Reading nanobody changes against an AbrB/MazE/SpoVT family protein

How do you cover a greasy patch when it is ringed with charges? That is the problem at this site on an AbrB/MazE/SpoVT family DNA-binding domain-containing protein from Methanosarcinales, where nonpolar helix residues lie among acidic and basic ones. All structures and binding outcomes here are computed, and none is measured.

Target: MVDNEVKDFINREDRDFRVCTSCSGPVLVPLDMARAKPSDIEIKVGDNTLFVSIVMARYTRRIHKSMLDQYMWLLENGQGCELD

Starting nanobody: QVQLQESGGGLVQAGGSLRLSCAASGRTFSYLAMGWFRQAPGKEREFVAAITGSGGRTNYADSVKGRFTISRDNAKNTVYLQMNSLKPEDTAVYYCAAGVILRSANDAKYWGQGTQVTVSS

Computed backbone of the complex, before any changes:
């Protein structure tokens, strides 16, 4: 289940994204920040793909708008923050 | 942190053109949507135009569609607003803004200092 706000964001950016775990919780990031893994779940969003880490898929069925808020936080504060 | 600095404002006659530039600092520029807002005296700051981090998508306020063009050059960390067919109603302080999403002023995380555009009749 992907929130409409997340779908709209991915479509406007017109590129692929990944949901994974960060030091401050679940986050949505572009693939150059966190490389997709073979184990990821793939969700089609328009012409793009949303990759969901298998770890995240086990804990949630909803890709929530708050993961965009975490992306902004990561860009501001994320030096040294690992992404799984 | 991202710092934004606008340039290119000034006085221009109606029907004229100006090009605004916004230089950005910081390593995260290519991840951020960039855009322009404007504020006339006594009015709220209003959305003008935005461009995605990738540069693939643009969006414009209805009042400027067909006259203004937003673009970005990620190699120079700069976003541009080409303003054509200017009207006295376009007179305002123009602000550069950045954020992951830019649909309204509340979405913006970073703001420039503003550059004045005055369109005389």
């Amino acid at each position: 289940m992907v929130d409409n706000e997340v779908k709209d964001f991915i479509n406007r950016e017109d590129r692929d994204f990944r949901v994974c775990t960060s030091c401050s919780g679940p986050v949505l990031v572009p693939l150059d920040m966190a490389r997709a893994k073979p184990s990821d779940i793939e969700i089609k969003v328009g012409d793009n793909t949303l990759f969901v880490s298998i770890v995240m898929a086990r804990y949630t069925r909803r890709i929530h708008k708050s993961m965009l808020d975490q992306y902004m936080w990561l860009l501001e504060n994320g030096q040294g923050c690992e992404l799984d | 942190q991202v710092q934004l600095q606008e340039s290119g404002g000034g006085l221009v006659q109606a029907g004229g053109s100006l090009r605004l530039s916004c230089a950005a600092s910081g390593r995260t520029f290519s991840y951020l949507a960039m855009g322009w807002f404007r504020q006339a005296p006594g009015k709220e700051r209003e959305f003008v135009a935005a461009i995605t981090g990738s540069g693939g998508r643009t969006n414009y306020a209805d009042s400027v569609k067909g006259r203004f063009t937003i673009s970005r050059d990620n190699a120079k960390n700069t976003v541009y607003l080409q303003m054509n067919s200017l009207k006295p109603e376009d007179t305002a302080v123009y602000y550069c803004a950045a954020g992951v999403i830019l649909r309204s002023a509340n979405d913006a995380k970073y703001w420039g200092q503003g550059t004045q555009v005055t369109v005389s009749s």

Numbering is sequential along each chain, not an antibody scheme. Each design is compared with the parent sequence, meaning the best so far. Changed residues are always the binder's.

Design 1. L32->F changes a CDR1 leucine resting on target M72. The predicted verdict is roughly unchanged binding. The ring meets target L75 instead, and binder K109 also loses M72, so this looks like a trade of nonpolar contacts. The parent sequence stays.

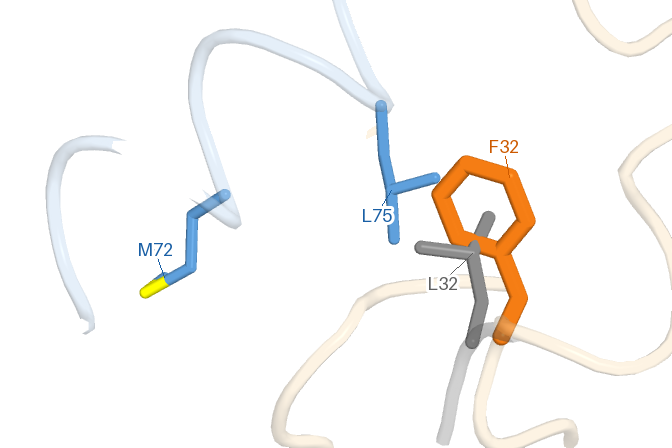
L32->F near target M72 and L75, with the old side chain gray, the new one orange and target residues blue. Each close-up shows one of several predicted models, with close polar atoms joined by dashes; the discussion ignores those that don't recur across predictions.

Design 2. I101->L and K109->R are both in CDR3, where I101 touches target F9, and K109 lies against target M72 and pairs with E76. Against the parent sequence, the variant wins on predicted affinity. L101 adds target E5, while R109 keeps the lysine's contacts. Leucine's shape may fit this helix better, though neither change is isolated. Both carry forward.

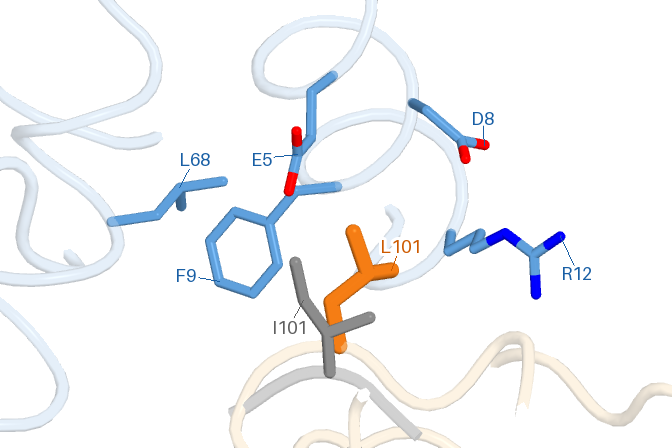
I101->L with target E5, D8 and F9.

Design 3. G53->H replaces a CDR2 glycine whose backbone hydrogen-bonds to target E13. The binder ends up binding far worse in the model, with no reliable pose. A ring probably cannot fit where the backbone comes so close. The change is dropped.

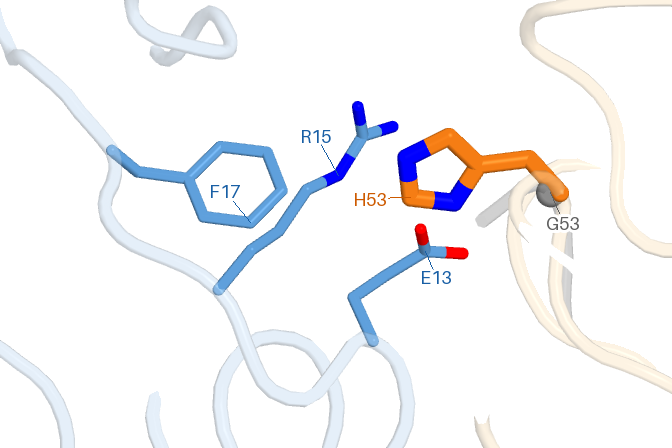
G53->H laid onto the parent's pose, near target E13, R15 and F17.

Design 4. G53->R alters the same glycine, and Y110->N replaces a CDR3 tyrosine that touches and hydrogen-bonds to target E76. The pair renders the binder far less sticky in the prediction, and its placement is uncertain. Crowding at 53 or a lost E76 bond could be responsible. Neither is kept.

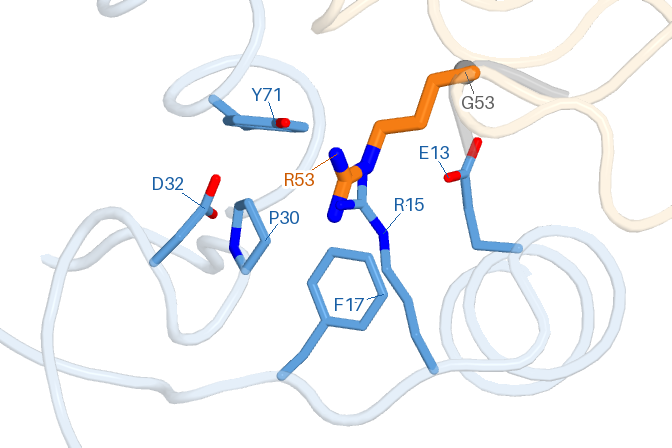
G53->R laid onto the parent's pose, near target E13, R15 and F17.

Design 5. Y31->R comes with L102->Y. In CDR1, Y31 contacts target P30, D32, M33 and L75 and hydrogen-bonds to D32, while L102 in CDR3 only grazes target R12. Together they make the binder bind much worse in the model. No trustworthy pose emerges, so the contacts cannot assign blame. The parent sequence stands.

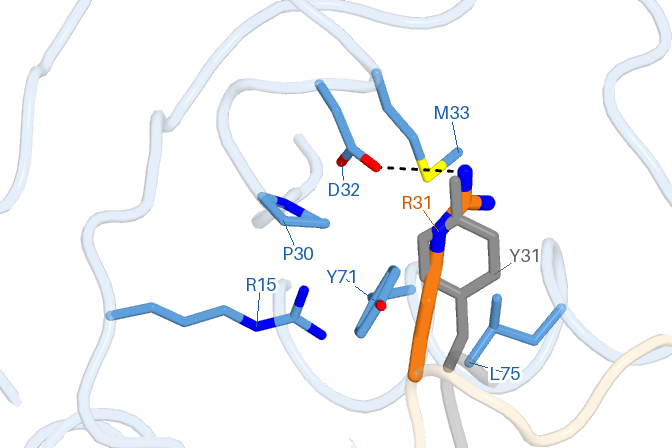
Y31->R with target P30, D32, M33 and L75.

Design 6. L32->W and T52->K replace the leucine on target M72 and a CDR2 threonine against target R12 and E13. With both in place, the binder is expected to bind far more loosely, without a settled pose. Tryptophan may be too large, or lysine may be repelled by R12. Both are discarded.

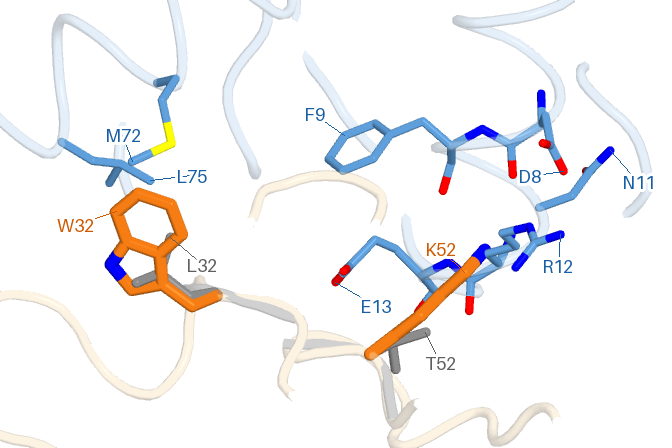
T52->K and L32->W laid onto the parent's pose, near target R12, E13 and M72.

Design 7. Y31->I removes the tyrosine spanning target P30, D32, M33 and L75. The computed verdict is sharply reduced binding, with no dependable pose. A short, branched hydrocarbon likely lacks the reach for this site and offers D32 no polar partner. Tyrosine stays.

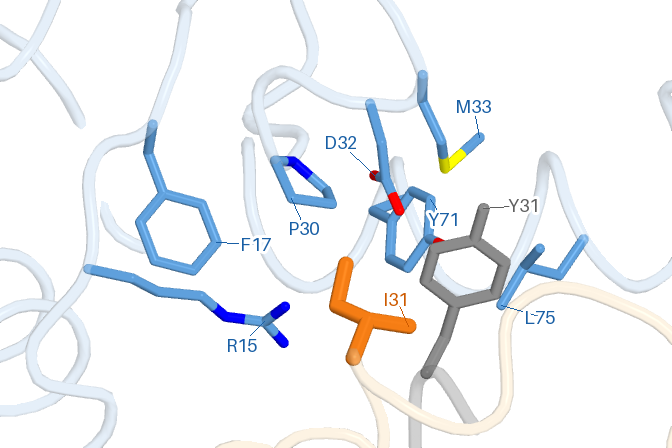
Y31->I with target P30, D32, M33 and L75.

Design 8. G53->S changes the glycine bonded to target E13, and V100->F changes a CDR3 valine on target Y71 and M72. This variant beats the parent sequence on predicted affinity. S53 hydrogen-bonds to E13, F100 spans target F9, L68, Y71, M72 and L75, and binder L101 gains target D8. Binder Y31, T52 and S54 lose contacts with target D32, R12 and E13, respectively. Filling the nonpolar patch plausibly outweighs those losses, although serine may contribute. Both carry forward.

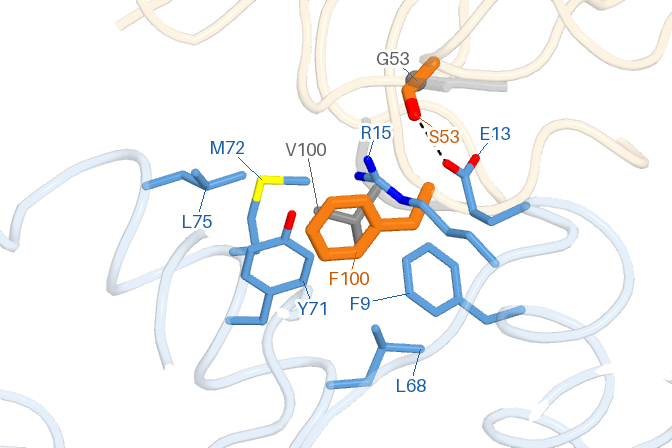
V100->F and G53->S with target F9, E13, L68, Y71 and M72.

Design 9. L101->E replaces the leucine lying along target E5, D8, F9 and R12. The binder ends up with much worse predicted binding and no credible pose. A carboxylate would probably be repelled by E5 and D8 and cover F9 poorly. Leucine is retained.

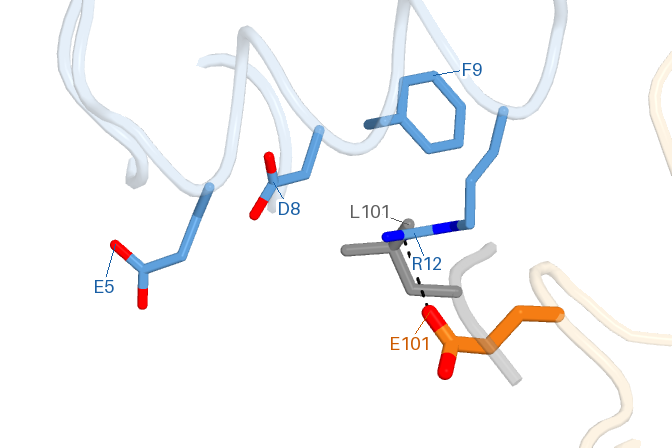
L101->E with target E5, D8, F9 and R12.

Design 10. A33->I and S53->T change a CDR1 alanine that just brushes target E13 and the serine bonded to it. They render the modelled binder far less sticky. Both new residues press against E13 and T53 keeps the hydrogen bond, while binder Y31 loses target P30. The contacts explain little, though crowding the glutamate may be costly. Neither is kept.

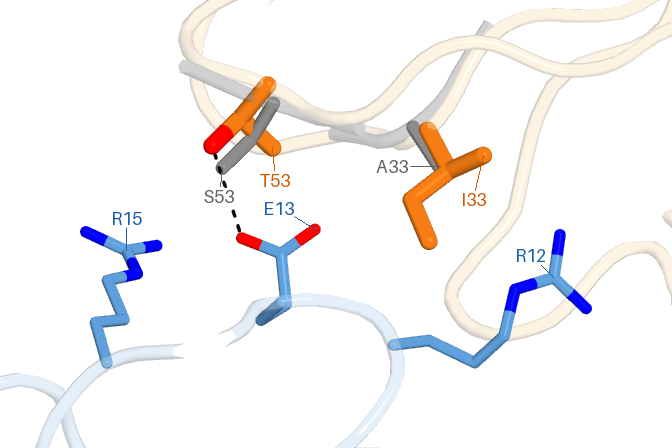
S53->T and A33->I with target R12, E13 and R15.

Design 11. L101->I restores the earlier isoleucine along target E5, D8, F9 and R12, and R103->Y replaces a CDR3 arginine that pairs with target D8 and touches R12. These make predicted binding far worse, leaving the pose unresolved. Isoleucine is tolerated in the starting design, so I suspect the lost salt bridge. The parent sequence stays.

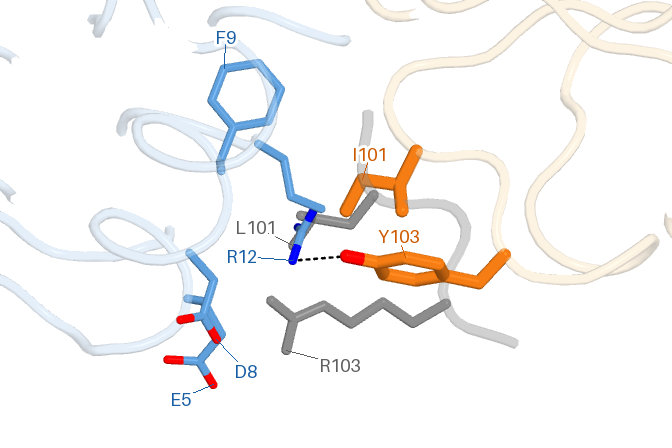
L101->I and R103->Y with target E5, D8, F9 and R12.

Design 12. Y31->R now comes alone, replacing a tyrosine that at this stage touches target P30, M33 and L75. The binder is predicted to bind more tightly. R31 keeps M33 and L75 and forms a salt bridge with target D32, apparently outweighing the nearby positive charge of target R15 and binder Y110's lost packing on E76. Design 5 may therefore have suffered from L102->Y, though its parent also differed. R31 carries forward.

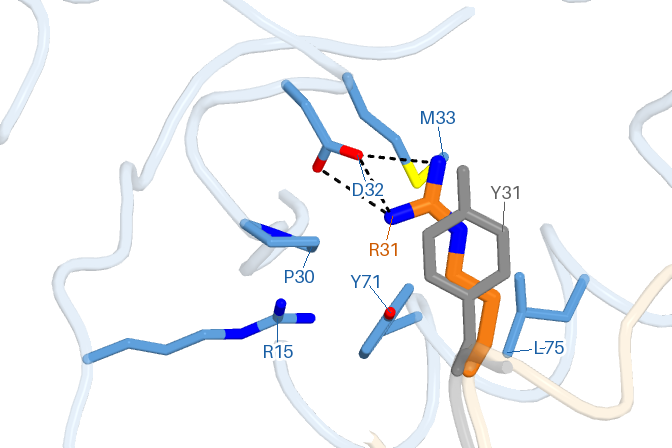
Y31->R with target R15, D32, M33 and L75.

Design 13. G99->L changes a CDR3 glycine skimming target M72, and F100->Y changes the ring on target F9, L68, Y71, M72 and L75. The predicted verdict is greatly reduced binding, with no clear pose. Bulk at 99 or a buried hydroxyl at 100 could explain it. Both are dropped.

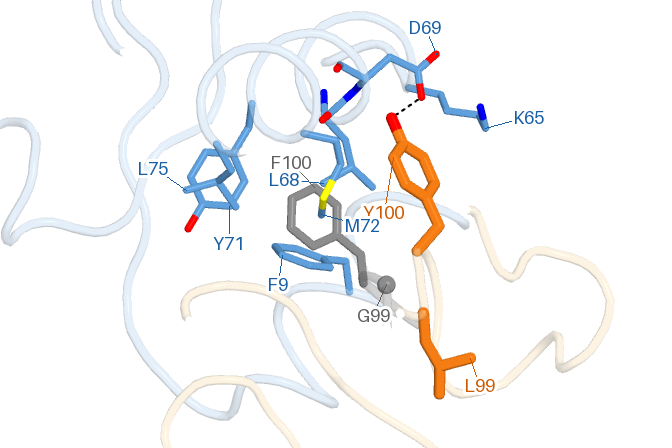
F100->Y and G99->L with target F9, L68, Y71 and M72.

Design 14. R31->L replaces the arginine paired with target D32, and L101->P replaces the leucine on target E5, D8 and F9. The variant loses heavily on computed affinity and cannot be placed reliably. Leucine cannot form the salt bridge, and proline may distort CDR3. The parent sequence stands.

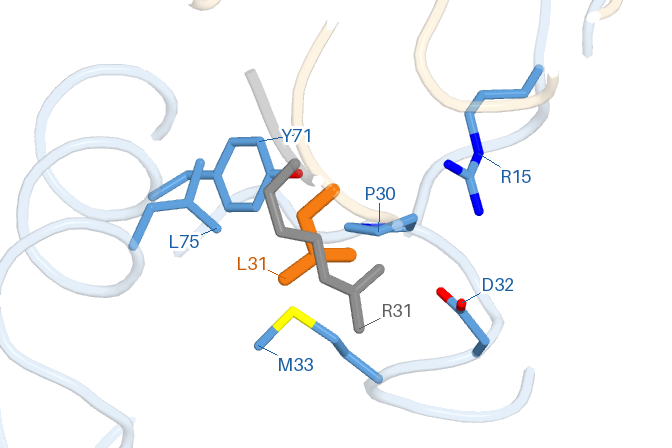
R31->L with target R15, D32, M33 and L75.

Design 15. T52->S and S54->T are both in CDR2, where T52 touches target E13 and S54 has no consistent partner. The binder ends up binding better in the model. S52 keeps E13, T54 meets target R15, binder S53 gains a hydrogen bond to R15, and binder N59 reaches target R12. Shifting a methyl group along the loop may let it settle more snugly. Both carry forward.

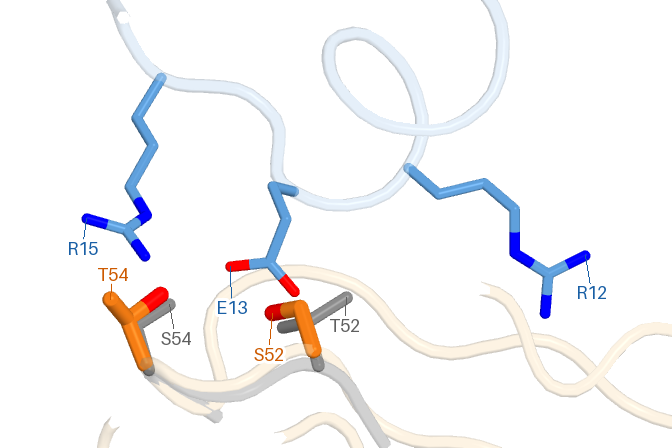
T52->S and S54->T with target R12, E13 and R15.

Design 16. G99->A adds a methyl to the glycine skimming target M72. It renders the binder far less sticky in the prediction. A99 has no stable target contact. Binder L101 trades packing on target E5 for R12, and the backbone hydrogen bond to R12 moves from L101 to L102. CDR3 seems to shift, suggesting that glycine allows the loop its shape. Glycine stays.

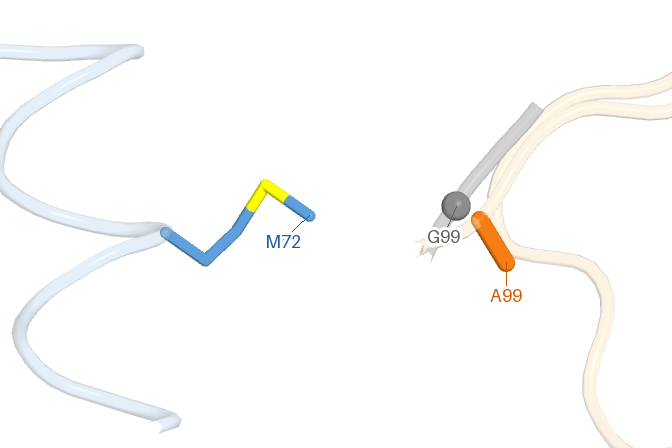
G99->A near target M72.

Design 17. G99->Y alters that glycine, and L101->G removes the side chain on target E5, D8 and F9, at a residue whose backbone bonds to R12. They make the binder bind far worse in the model, with no convincing pose. Loop distortion and an uncovered F9 are both plausible. Neither is kept.

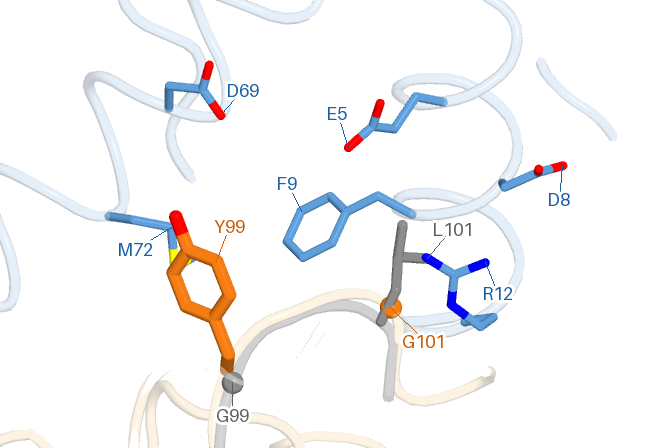
L101->G and G99->Y with target E5, D8, F9 and M72.

The best overall is design 15, predicted to bind far better than the start, with a confidently modelled interface. It carries Y31->R, T52->S, G53->S, S54->T, V100->F, I101->L and K109->R.

Final sequence: QVQLQESGGGLVQAGGSLRLSCAASGRTFSRLAMGWFRQAPGKEREFVAAISSTGGRTNYADSVKGRFTISRDNAKNTVYLQMNSLKPEDTAVYYCAAGFLLRSANDARYWGQGTQVTVSS

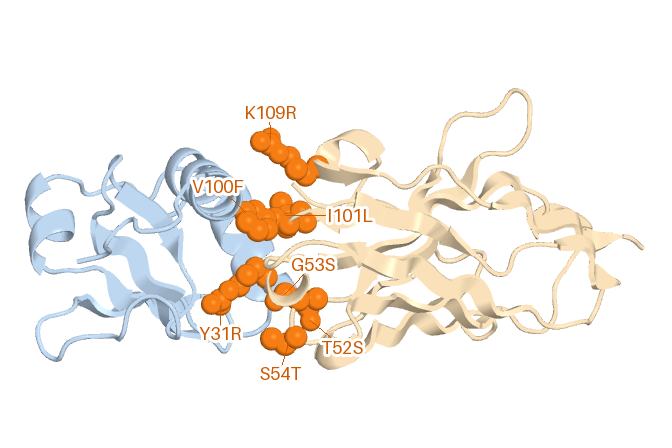
The final complex, with the target pale blue, the binder pale orange and side chains that differ from the start as orange spheres.

So what does this target want? The predictions favor a nonpolar center, with binder F100 across target F9, L68, Y71, M72 and L75, flanked by binder L101 on F9 and L32 on M72. Around it they favor arginines facing acids: binder R31 to target D32, R103 to D8 and R109 to E76, which binder Y110 also hydrogen-bonds. Against target E13 and R15 they favor small hydroxyl residues at binder 52 to 54, with binder R57 and N59 on target R12.

The predictions argue against replacing glycine at binder 99, bulk at 53, an acid at 101 and a purely aliphatic residue at 31. Several of these preferences rest on paired changes, so the single changes are the firmest evidence.